The target is a transglycosylase SLT domain-containing protein.

Target sequence: MSLDLAQLRDLVVVPTLSNLGMYSLAAEQLVMGTIAQESRGTYLKQLGKGPALGLIQMEPATHADIWRNFVRYTKRLTVDLRALLSAEADDVFEVCGVPDDTELITNLKYAVAMCRVHYWRKPQTLPEANNIKALGEYWKDHYNTFKGAGTVDEFINHFPYELYGIDKEQYV

Starting nanobody, numbered sequentially along the chain: QLQLVESGGGLVQAGGSMRLSCAASRNLDDYWSGWHRQAPGKQRELVAKIAGKNTYYADSVKGRFTISRDNTKNTVYLQMNSLKVEDTAVYYCAALDMFTGREYWGQGTQVTVSS

Computed backbone of the complex, before any changes:
């Protein structure tokens, strides 16, 4: 049984992106497509032995890199992201400069925020909304990368078309 | 109000090195900051930009130029190595507020690479 993706979008993704000042339909669709591709909205930890965490399947090394090399130098974003943390995760941030990475598993708003920030720090402009192939290429280039196992075709196949009234047959 | 002042330009022989500095009037957190250049008769082009330790370089300068930032001095640096005559331009420091999109520009510094 999986999370209802419409509820995930409406209750978590849209409000989180809006509160960060990072919302657009393209950004929403990219995050929703990433979640659908990375975890299908169903599992909170990489299956098998791999290190990836949460619905967004972010590795601890990537999580730490975002904080140490980007968020640390962006005061507004530091404040906004810390406001999402549990007290326990924020305590780890105070000691280590990076929040406890298990927060990515248990805190859906934080996981969505970190997914968006990972894309936000890329200099390349987001593709147009509703262009699922371009969104999949952007995910492949900037989130999964050429070293990752996932493919653009998989992203296109897993995208939640029903939420947007888009005909999946155009892309498969 | 953010003010940017470039320094370090001048004349250098091809193959040489030069470091540009851009002193900001305040902290550059929440900004993309970096360098653009404009050669005679050409459009201004992005050379490099930085936010935190996250960097981007134009293809024409990759491997030769390095951008860095010293937050304690509110200063952005561009180390330019293996300079070519084609690198001759006025170099402008720029900062872009990540959230408002407002741009701030320095006055520019001339870099001339002689053959």
């Amino acid at each position: 049984m999986s999370l209802d993706l419409a509820q995930l979008r409406d209750l978590v993704v849209v409000p989180t992106l809006s509160n960060l000042g990072m919302y657009s339909l393209a950004a929403e669709q990219l995050v929703m497509g990433t979640i659908a591709q990375e975890s299908r909205g169903t599992y909170l930890k990489q299956l098998g032995k791999g290190p990836a965490l949460g619905l967004i399947q972010m590795e601890p090394a990537t999580h730490a890199d975002i904080w140490r090399n980007f968020v640390r130098y962006t005061k507004r974003l530091t404040v906004d992201l810390r406001a999402l943390l549990s007290a326990e995760a924020d305590d780890v941030f105070e000691v280590c400069g990076v929040p406890d990475d298990t927060e990515l598993i248990t805190n859906l708003k934080y996981a969505v925020a970190m997914c968006r920030v990972h894309y936000w720090r890329k200099p390349q402009t987001l593709p147009e909304a509703n262009n699922i192939k371009a969104l999949g290429e952007y995910w492949k280039d900037h989130y999964n990368t050429f070293k990752g196992a996932g493919t653009v075709d998989e992203f296109i196949n897993h995208f939640p078309y029903e939420l947007y009234g888009i005909d999946k047959e155009q892309y498969v | 109000q953010l003010q940017l002042v470039e320094s370090g330009g001048g004349l250098v022989q091809a193959g040489g090195s030069m470091r540009l500095s851009c002193a900001a009037s305040r902290n550059l957190d929440d900004y993309w900051s970096g360098w653009h250049r404009q050669a005679p008769g050409k459009q201004r082009e992005l050379v490099a930009k930085i936010a935190g330790k996250n960097t981007y370089y134009a293809d024409s300068v990759k491997g030769r130029f390095t951008i860095s930032r010293d937050n304690t001095k509110n200063t952005v640096y561009l180390q330019m190595n293996s300079l070519k005559v084609e690198d001759t331009a006025v170099y402008y420091c720029a900062a872009l507020d990540m959230f408002t999109g407002r741009e701030y520009w320095g006055q520019g510094t001339q870099v001339t690479v002689s053959s």

All structures and binding outcomes here are computed predictions, and none has been measured.

Claim: D29L+D30Y+G52V, which adds hydrophobic side chains to the binder's CDR1 and CDR2 loops, is a better predicted binder than the starting design. That design has no reliable pose, so the old residues' contacts are unknown. Agree or disagree?

Result: Disagree; it is predicted to bind worse. Its placement is also uncertain, so contacts cannot explain the decline. The starting design remains the running best.

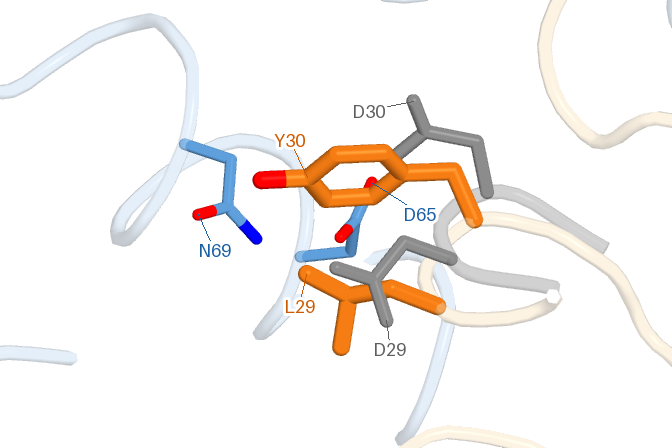
D30Y and D29L near target D65 and N69, with the old binder overlaid on the new pose, old side chains gray, new ones orange and target residues blue. Dashes in these pictures mark polar contacts in a single prediction; the description keeps to bonds found in a majority of the models.

Can you tell me whether D30W+W32E+K53S harms predicted binding? It moves a tryptophan within CDR1 and removes a CDR2 lysine, again at positions with no known contacts.

Result: Yes, predicted binding suffers. The binder still finds no dependable position, and no single substitution can be blamed. None is kept.

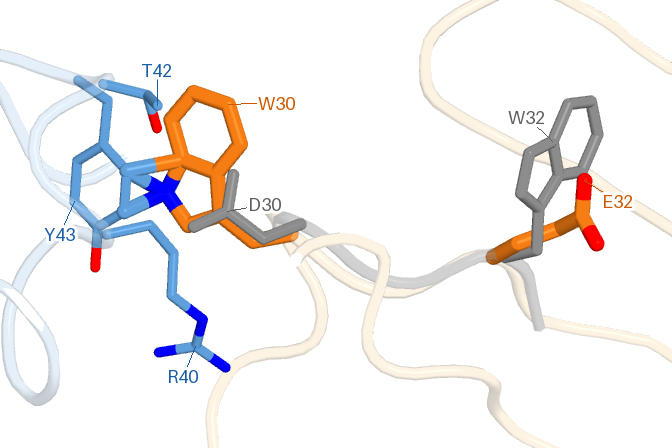
D30W and W32E near target R40, T42 and Y43, with the old binder overlaid on the new pose.

Does K53L leave predicted binding better or worse than the running best? It replaces that same CDR2 lysine with an uncharged, branched side chain.

Result: Better, and K53L is carried forward. The binder now has a credible modelled pose, in which its L53 lies against target N69 and Y73 and forms a backbone-to-backbone hydrogen bond with N69. That bond needs no particular side chain, so the gain probably comes from leucine's nonpolar fit against this helical patch.

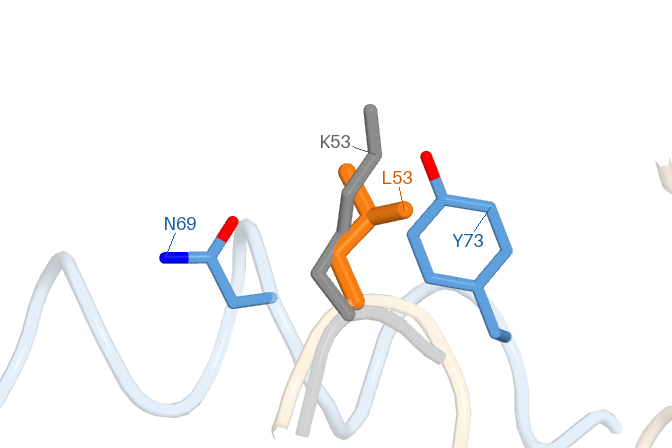
K53L beside target N69 and Y73.

Claim: D29S, which shortens a CDR1 aspartate resting on target Y73 and removes its charge, improves on the running best. Agree or disagree?

Result: Disagree; modelled binding is worse, and D29 stays. The pose becomes uncertain. Serine may be too small to preserve the tyrosine contact, or the negative charge may help near target K75.

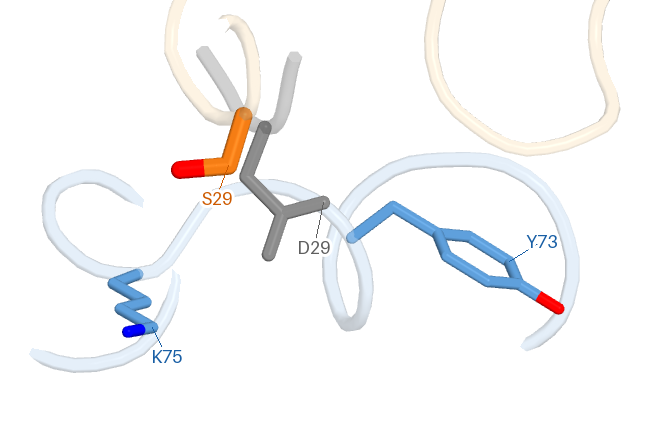
D29S beside target Y73 and K75.

Does F99W damage the interface? It enlarges the aromatic side chain of a CDR3 residue that leans on target R76.

Result: No, it is predicted to benefit binding, and F99W joins the running best. The tryptophan keeps the contact with target R76 and also reaches M22 and W120. Its double ring seems to span a largely nonpolar surface that phenylalanine cannot cover.

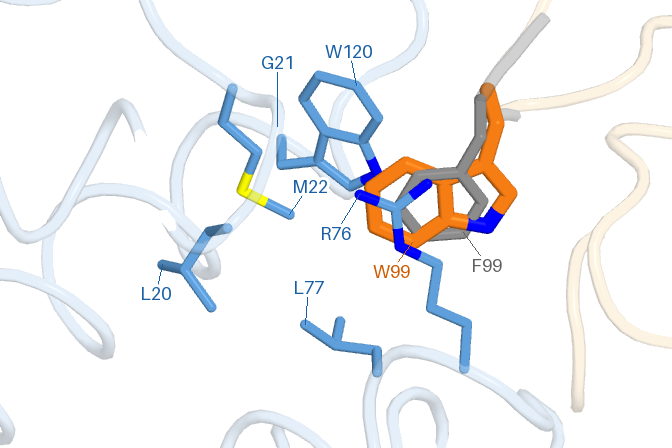
F99W among target L20, G21, M22, R76, L77 and W120.

Is binding expected to be better or worse with Y56R? This puts a flexible, positive side chain in place of a CDR2 tyrosine that sits against target P123.

Result: Far worse in the prediction, with no trustworthy pose, so the substitution is dropped. The target has R121 and K122 just before P123, making charge repulsion a plausible cause.

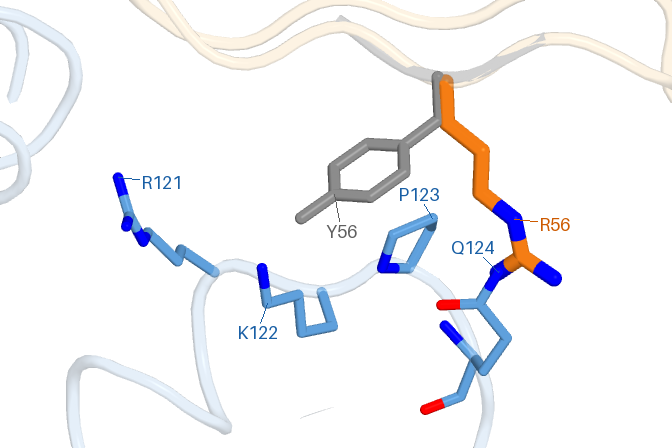
Y56R overlaid on the earlier pose, near target R121, K122, P123 and Q124.

Claim: W99Y, which puts tyrosine where the binder's tryptophan touches target M22, R76 and W120, makes a better predicted binder than the running best. Agree or disagree?

Result: Disagree; computed binding is far worse, and W99 is retained. Of the three target residues, tyrosine reaches only R76. Binder M98 picks up a contact with target W120, but this apparently cannot make up for losing the larger ring.

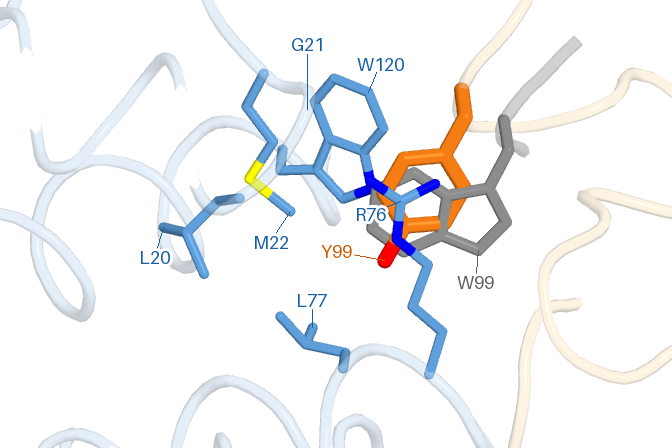
W99Y among target L20, G21, M22, R76, L77 and W120.

Would L53F weaken the modelled interface? It brings an aromatic ring to the CDR2 position where leucine meets target N69 and Y73.

Result: No, predicted binding holds at about the same level, and the running best keeps L53. Phenylalanine touches the same two target residues and preserves the backbone hydrogen bond to N69. Either hydrophobic side chain appears adequate, with no reward for extra bulk.

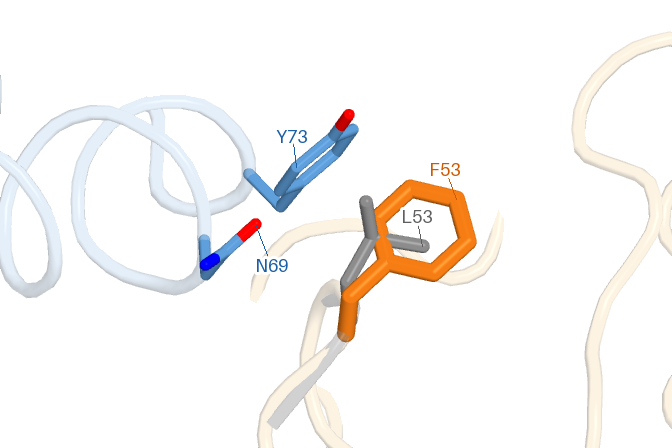
L53F beside target N69 and Y73.

Does D30S+N54I+W99F leave the binder better or worse off? In CDR1, D30 touches target T74 and hydrogen-bonds to the backbone of K75. In CDR2, N54 hydrogen-bonds to the target backbone at N69 and R121, while W99 in CDR3 covers target M22, R76 and W120.

Result: Predicted binding is far worse, the pose is unresolved, and all three are discarded. Lost polar contacts and a smaller ring could each contribute, but this variant cannot separate them.

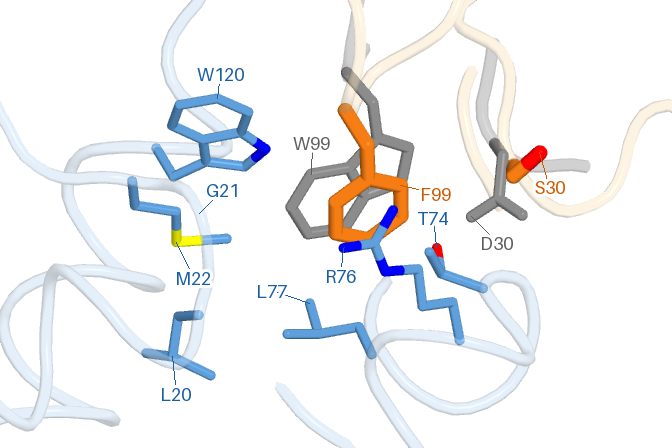
W99F and D30S with target L20, G21, M22, T74, R76, L77 and W120.

Claim: W99L, which trades the binder's aromatic contact with target M22, R76 and W120 for an aliphatic side chain, beats the running best. Agree or disagree?

Result: Disagree; it is expected to bind far worse and has no reliable placement. W99 stays. Since phenylalanine, tyrosine and leucine all fall short, the site probably needs tryptophan's broad, flat surface as well as its hydrophobicity.

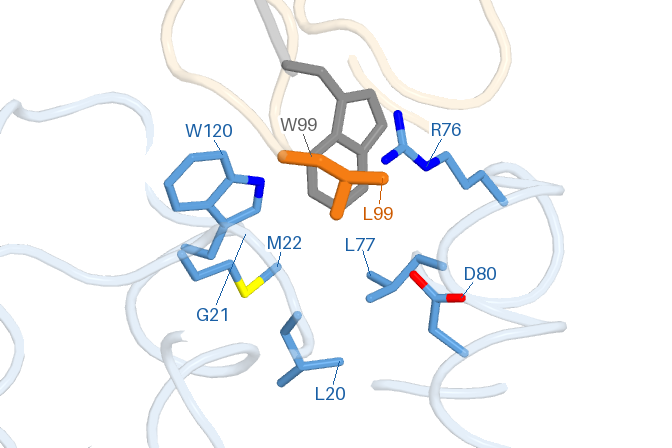
W99L among target L20, G21, M22, R76, L77, D80 and W120.

Can you tell me whether K49N damages the interface? It replaces a CDR2 lysine that only grazes target P123 with a shorter, neutral amide.

Result: No, modelled binding improves, and K49N is adopted. Binder N49 settles against target P123. Binder W32 shifts from target R121 to W120, also hydrogen-bonding to that residue's backbone, and binder N54 gains a hydrogen bond to target R121. Binder D30 loses its packing against target T74. Removing a long, positive side chain may let the binder sit more snugly along this basic stretch.

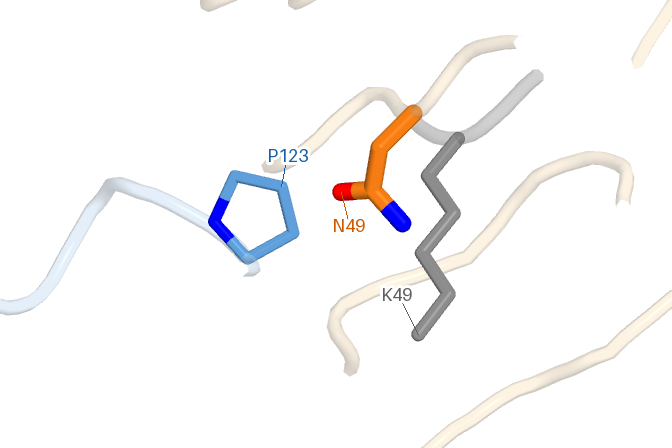
K49N beside target P123.

Is W32L+M98Y+W99Y predicted to bind better or worse than the running best? All three original binder residues touch target W120. M98 also meets target F70 and T74, and W99 meets target M22 and R76.

Result: Far worse, with no clear modelled pose, and none is kept. W99Y was already very costly alone, so the effects of the other two remain unknown.

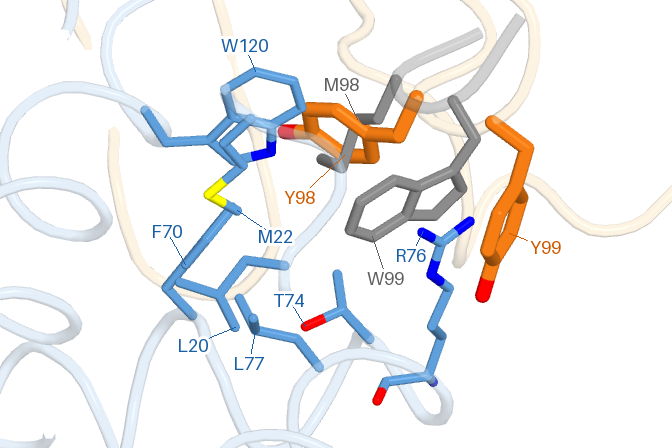
W99Y and M98Y overlaid on the earlier pose, with target L20, M22, F70, T74, R76, L77 and W120.

Claim: M98H, which puts a polar ring where the CDR3 methionine nestles among target F70, T74 and W120, improves on the running best. Agree or disagree?

Result: Disagree; predicted binding is far worse and the pose is no longer dependable, so M98 remains. Flexible, nonpolar methionine probably adapts to the target's aromatic rings in a way that histidine cannot.

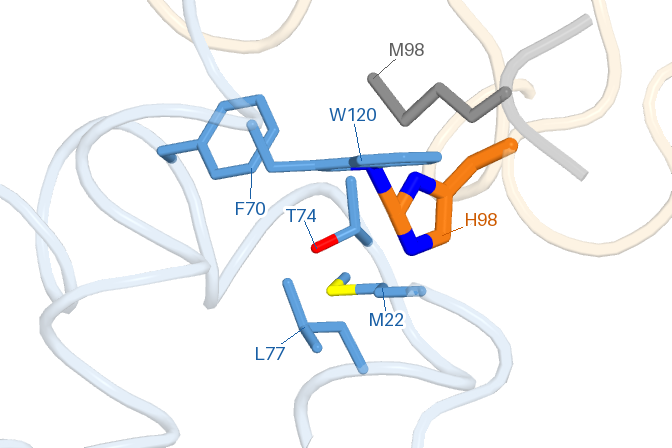
M98H among target M22, F70, T74, L77 and W120.

Would Y56G+D97N+R102E harm the interface? It removes the CDR2 ring resting on target P123 and changes the charge of two CDR3 residues that have no consistent target contact.

Result: No, computed binding benefits, and all three are carried forward. Binder G56 just brushes target K122, while binder N97 and E102 still make no lasting contact. Target K122 gains packing from binder W32 and a backbone hydrogen bond from binder T55, and binder M98 leaves target T74. Glycine may let CDR2 approach the target loop, and a more negative binder may suit this basic surface, but no substitution can be credited individually.

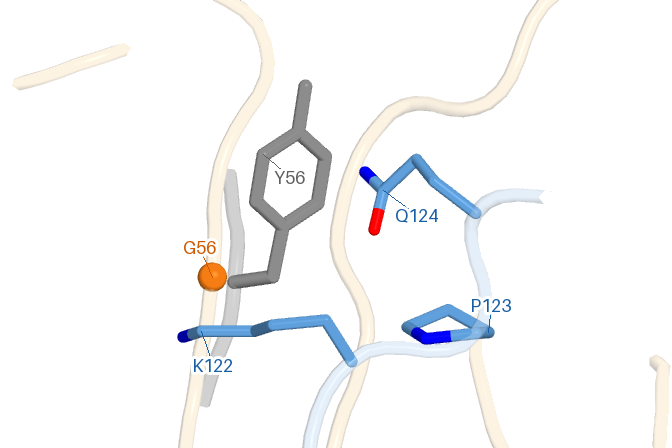
Y56G near target K122, P123 and Q124.

Does D30T leave predicted binding better or worse? It puts a neutral, branched side chain in place of a CDR1 aspartate that only skims target Y73, T74 and K75.

Result: Far worse in the model, with an uncertain pose, so D30 stays. Such light contacts do not explain so large a loss. Aspartate may support the loop's shape or be attracted to target K75 and R76.

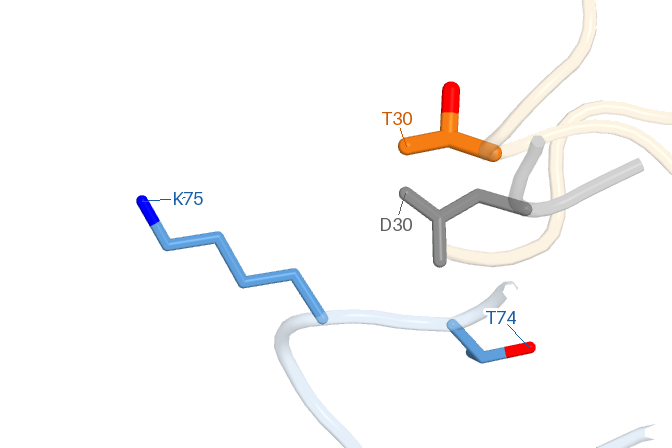
D30T overlaid on the earlier pose, near target T74 and K75.

The overall best design is K49N+K53L+Y56G+D97N+F99W+R102E. It is predicted to bind far better than the starting design, through a confidently modelled interface.

Final sequence: QLQLVESGGGLVQAGGSMRLSCAASRNLDDYWSGWHRQAPGKQRELVANIAGLNTGYADSVKGRFTISRDNTKNTVYLQMNSLKVEDTAVYYCAALNMWTGEEYWGQGTQVTVSS

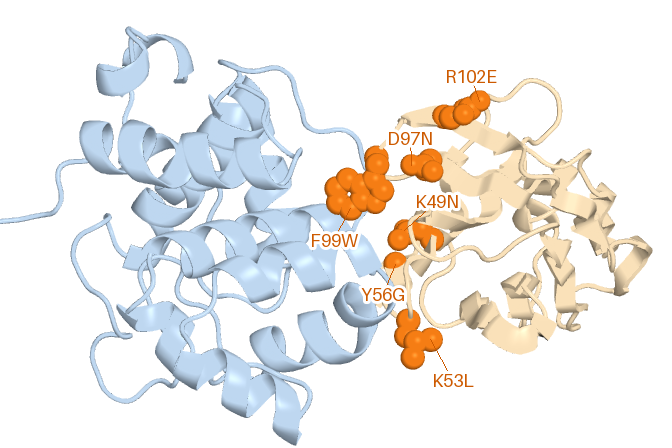
The whole final complex, with the target pale blue, the binder pale orange and side chains that differ from the start as orange spheres.

The predictions favor a binder that covers the target's nonpolar patches with well-matched side chains. In CDR3, that means tryptophan at 99 against target M22, R76 and W120, and methionine at 98 against target F70 and W120. In CDR2, leucine or phenylalanine at 53 suits target N69 and Y73. Binder A51 also rests on target F70, though it was never varied.

Along the target's W120 to P123 stretch, the favored design packs with binder W32 and a short, neutral N49, and hydrogen-bonds through W32, N54 and T55. Glycine at binder position 56 is supported only together with N97 and E102.

The predictions also favor keeping the CDR1 aspartates at 29 and 30, despite their modest contacts. They argue against a smaller side chain at binder position 99, histidine at 98, and positive charge at 49, 53 or 56.